User: The target is a cystatin domain-containing protein from Actinopteri: MLLLFSGLCLCSIVSCQRYTSVPGSPYNISTDNKGVLKAVLHGAYSFNNQTNDAFLFKPSAIEKAERQLVKGFKYILEVDLSRTVCLKKRHKEADLANCKFQPDGLLQQTFHCDFEVWTMPWLRFMKTTYFVCSPSD

The starting nanobody, numbered sequentially like the target: QVKLEESGGGLVQAGGSLRLSCAASGRTLSIAIMGWFRQTPGKERELVAAILWYFPGTHYADSVKGRFTISRDNAKSTVYLQMNSLKPEDTAVYYCAAIRIRRRETYWGPGTQVTVSS

Expert: Every structure and outcome here is a computed prediction, not a measurement.

User: What does I to Q at position 31 do? This CDR1 residue only grazes the target's S134.

Expert: The modelled interface deteriorates sharply, with no reliable pose. So faint a contact doesn't explain the loss, and the starting design remains the running best.

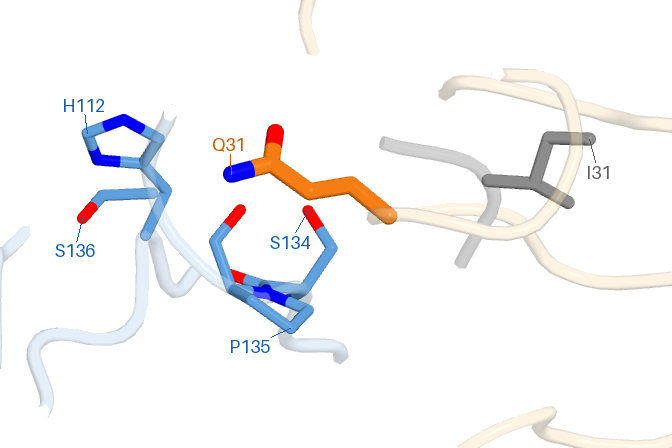
I to Q at position 31, overlaid on the earlier pose near S134, with the old side chain gray, the new orange and target residues blue. Throughout, dashed lines are the polar contacts of just the one model drawn; the description keeps to bonds found in a majority of the models.

User: What about Y to D at position 54 with I to V at position 101? In CDR2, Y54 lies against the target's S134 and P135; in CDR3, I101 covers its H112, C113, D114, V132 and C133.

Expert: This variant is far inferior by the score and cannot be placed confidently. Both edits shrink packing side chains and one adds charge, so either could be responsible.

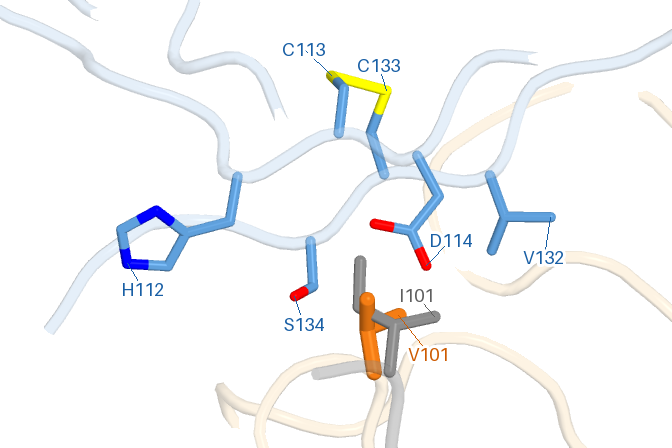
I to V at position 101, overlaid on the earlier pose near the target's H112 and V132.

User: And L to N at position 29 with R to V at position 102? L29 touches the target's P135. R102 rests on its H112, forms salt bridges with E78, D80 and D114, and hydrogen-bonds to the V79 and C113 backbone.

Expert: The modelled interface deteriorates greatly, leaving no dependable pose. Removing a positive charge from that acidic patch is a plausible cause, though the edits aren't separated.

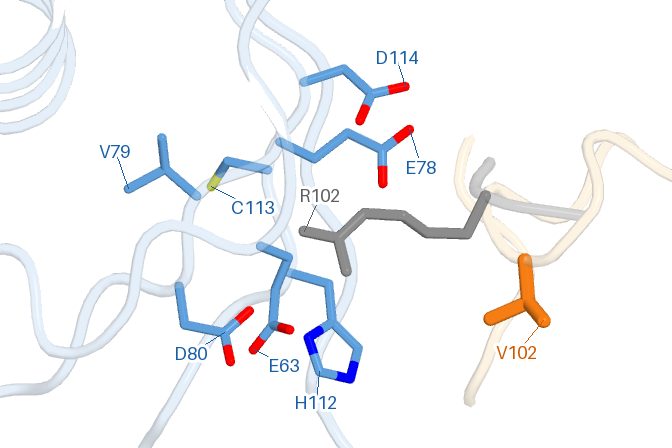
R to V at position 102, overlaid on the earlier pose near the target's E78, D80 and D114.

User: Take F to V at position 55. The ring contacts the target's F47, T51, F111 and C133.

Expert: The modelled interface improves, making this the running best. V55 meets the target's F47, F131 and C133. The smaller hydrophobic group may let CDR2 settle differently: the pose shifts, and the binder's Y54 and P56 gain the target's C133 and Q50, respectively.

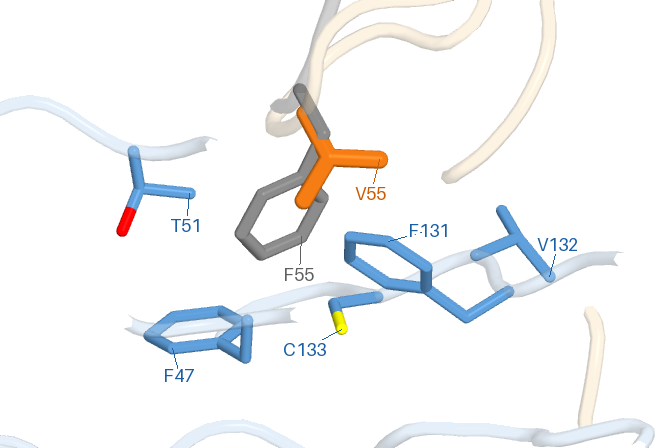
F to V at position 55 near the target's F47 and F131, with the old binder overlaid on the new pose.

User: How about L to T at position 52, which sits against the target's V132?

Expert: The modelled interface is essentially unchanged by the score, so L52 stays. Threonine still touches V132, which may suffice even though a few contacts elsewhere disappear.

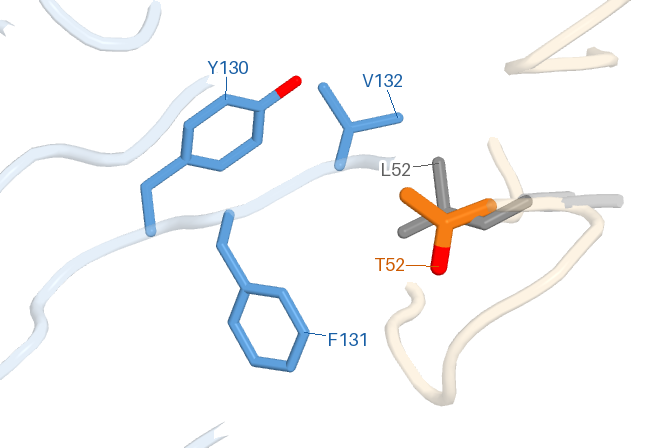
L to T at position 52, beside the target's V132.

User: What of I to Y at position 99 with I to L at position 101? I99 touches the target's L8, and I101 now touches its D114 and V132.

Expert: The pair is superior by the score and joins the running best. Y99 has no stable contact, while L101 keeps both partners and adds the target's C133. In the shifted pose, the binder's R104 forms salt bridges with the target's E78 and D114. These may explain the gain, but neither edit can be credited alone.

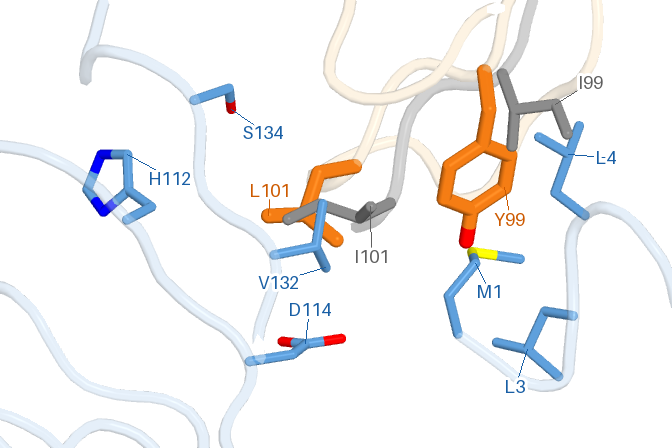
I to Y at position 99 and I to L at position 101, with the target's L4, D114 and V132.

User: And S to G at position 30, which just brushes the target's S134?

Expert: The modelled interface improves, and G30 is carried forward. It too hardly touches S134, but the binder moves: its L29 reaches the target's P135 and D137, and its R102 pairs with the target's E63. Glycine's flexibility may permit that adjustment.

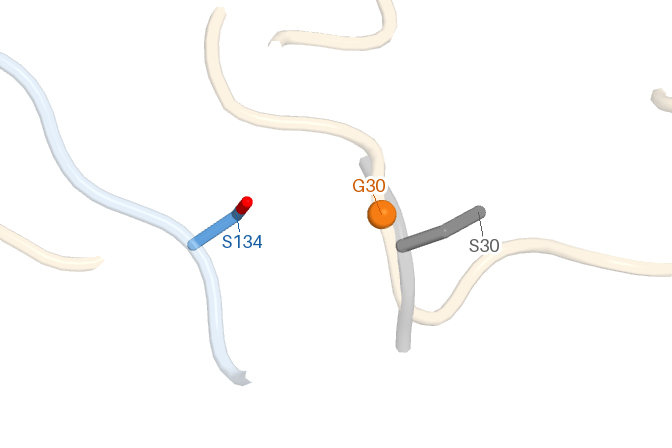
S to G at position 30, near the target's S134.

User: Consider R to K at position 102. The arginine has that E63 salt bridge, and both packs against and hydrogen-bonds to the target's H112.

Expert: The variant is about level by the score, so R102 remains. Lysine keeps only the H112 packing, in a shifted pose. A long, positive side chain may matter more than those particular bonds.

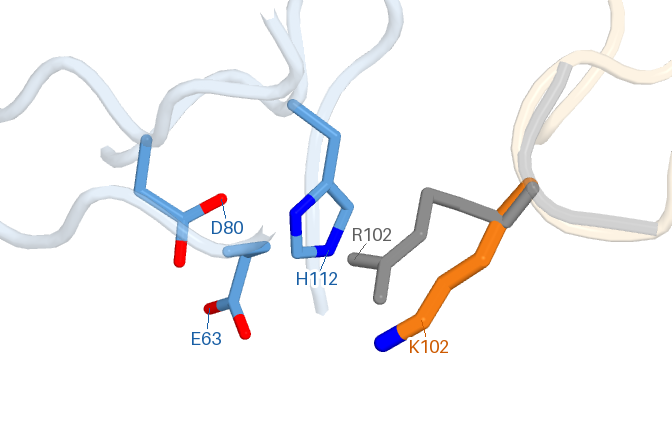
R to K at position 102, with the target's E63, D80 and H112.

User: What happens with G to Y at position 30 and L to E at position 52? G30 skims the target's S134, and L52 contacts its V132.

Expert: The modelled interface deteriorates heavily, and both edits are dropped. The pose changes, with Y30 on the target's S136 and D137, and E52 on its M1 and V132. Charge against hydrophobic residues or lost loop flexibility could outweigh the added contacts.

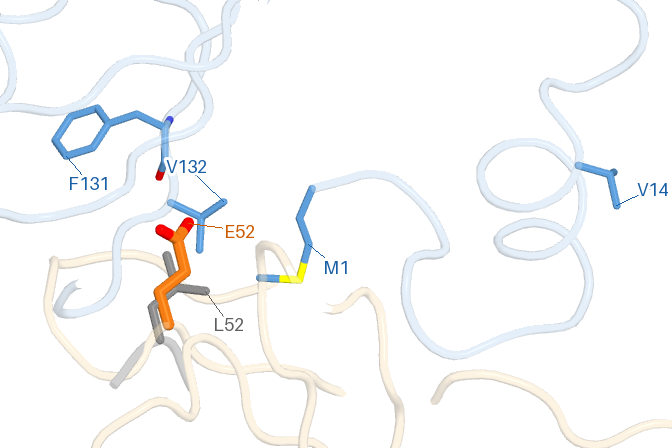
L to E at position 52, near the target's M1 and V132.

User: How do I to K at position 33 and W to M at position 53 fare? I33 packs against the target's I13 and V132; W53 has no consistent partner.

Expert: Superior by the score, this variant becomes the running best. K33 hydrogen-bonds to the target's Y130 and F5 backbone, while M53 also lacks a lasting contact. Lysine's reach may suit these polar groups, although the edit at 53 could also contribute.

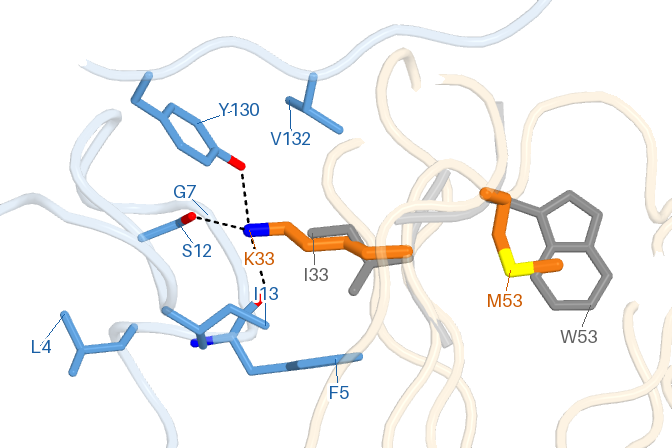
I to K at position 33 and W to M at position 53, with the target's F5, I13 and Y130.

User: What about Y to R at position 99? The tyrosine now lies along the target's F5, S6 and G7 and hydrogen-bonds to the S6 backbone.

Expert: The result is much inferior by the score, so Y99 stays. Arginine finds no stable partner, the pose shifts, and the binder's Y54, L101 and R102 each lose a contact. This uncharged stretch probably suits a ring better than a charge.

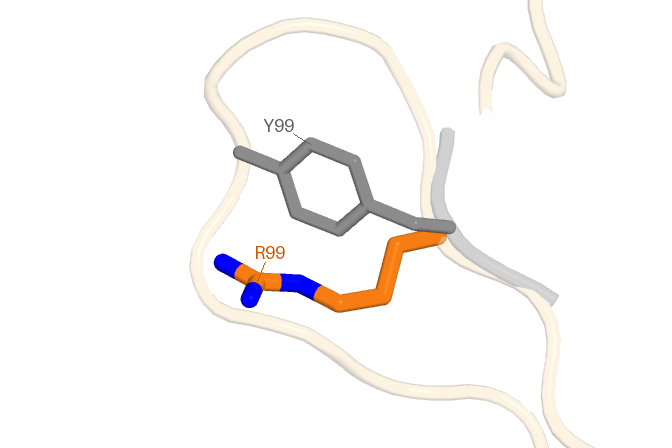
Y to R at position 99, with the old binder overlaid on the new pose and no target residue near enough to draw.

User: And R to N at position 102, where arginine still packs on and hydrogen-bonds to the target's H112?

Expert: The modelled interface deteriorates markedly, and the edit is discarded. N102 touches the target's D114 instead, and the displaced binder loses contacts through K33 and L52. Asparagine presumably lacks the reach or charge that arginine and lysine share.

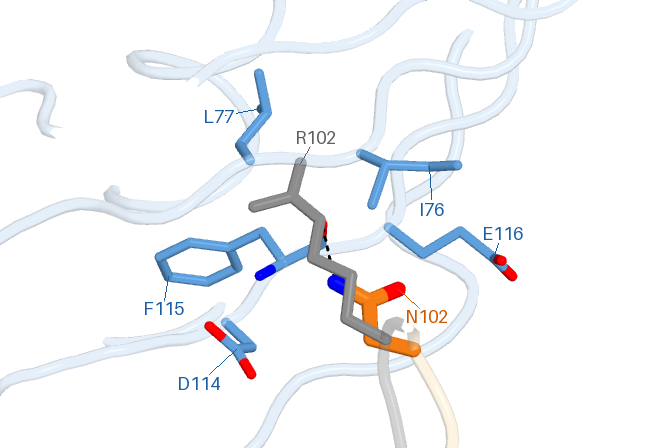
R to N at position 102 near the target's D114, with the old binder overlaid on the new pose.

User: Take K to E at position 33 with R to L at position 104. K33 bonds to the target's Y130 and F5 backbone; R104 pairs with its E78 and D114.

Expert: This pair is far inferior by the score, without a trustworthy pose, and is rejected. Glutamate cannot donate lysine's hydrogen bonds and leucine cannot form salt bridges, so either loss might be decisive.

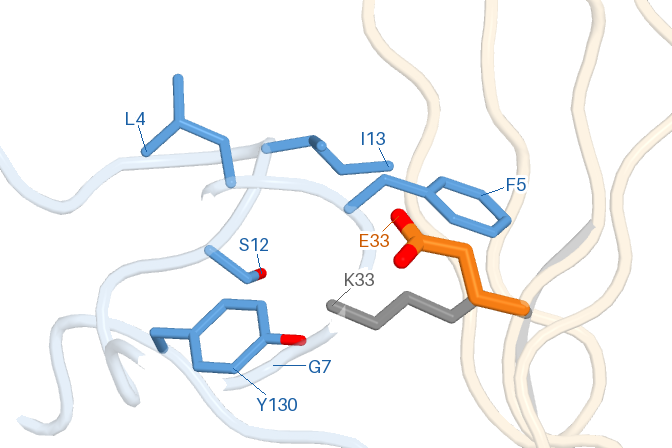
K to E at position 33, overlaid on the earlier pose near the target's F5 and Y130.

User: What does R to A at position 102 do, given arginine's packing and hydrogen bond with the target's H112?

Expert: The modelled interface deteriorates severely and no convincing pose emerges, so R102 is retained. Alanine has neither length nor charge, which fits the reading that this position needs one or both.

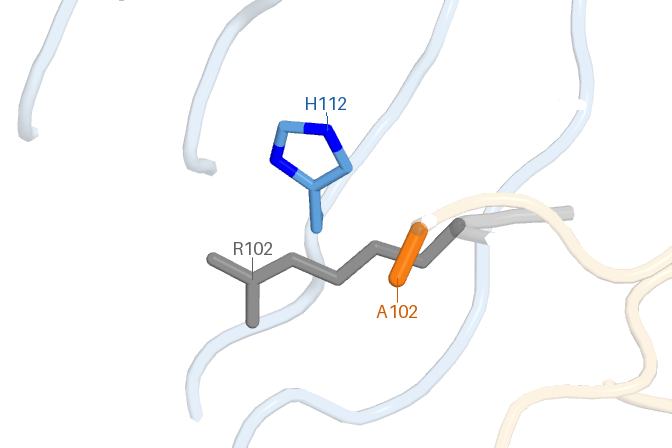
R to A at position 102, beside the target's H112.

User: And Y to M at position 99, where the tyrosine covers the target's F5, S6 and G7 and bonds to the S6 backbone?

Expert: The variant is inferior by the score, though less so than with arginine, and is not kept. M99 holds no steady contact, and the target's E78 switches from the binder's R104 to R102. Hydrophobicity alone apparently cannot replace tyrosine's ring and hydrogen bond.

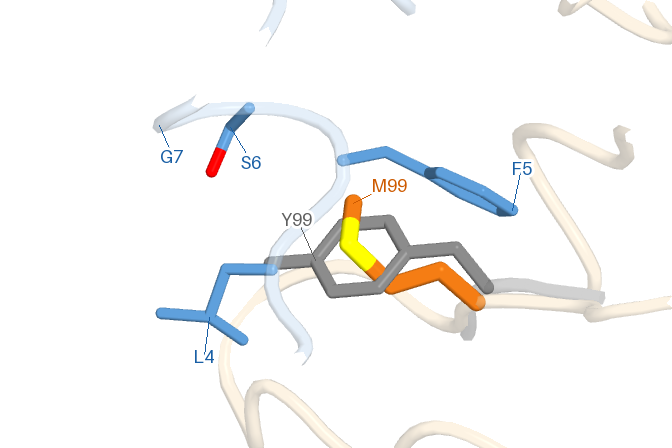
Y to M at position 99, near the target's F5, S6 and G7.

User: Which design comes out best, and what does this target want?

Expert: The best carries G30, K33, M53, V55, Y99 and L101. Its modelled interface is confidently placed and far superior to the start by the score: QVKLEESGGGLVQAGGSLRLSCAASGRTLGIAKMGWFRQTPGKERELVAAILMYVPGTHYADSVKGRFTISRDNAKSTVYLQMNSLKPEDTAVYYCAAYRLRRRETYWGPGTQVTVSS

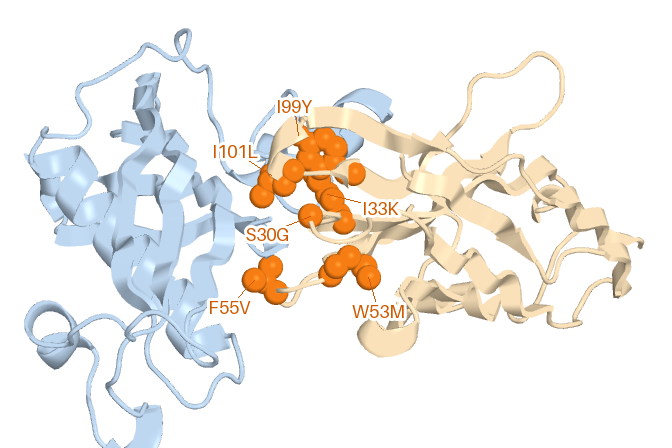
The final complex, with the target pale blue, the binder pale orange and side chains differing from the start as orange spheres.

The predictions favor uncharged packing from binder positions 52, 54, 55 and 101 along the target's F131 to P135 strand, with valine preferred to phenylalanine at 55 and threonine tolerated at 52. They favor tyrosine at 99 against the target's F5 to G7, beside binder F37 and W108 on the target's L2.

Polar contacts come from long, positive side chains: arginine or lysine at 102 on the target's H112 and, less certainly because they were never edited alone, K33 toward its Y130 and R104 toward its E78 and D114. Glycine is favored over serine at 30.

The predictions argue against short, neutral residues at 102, arginine or methionine at 99, and glutamine at 31. Acidic residues at 33, 52 and 54 also look risky, though each appears only alongside another edit.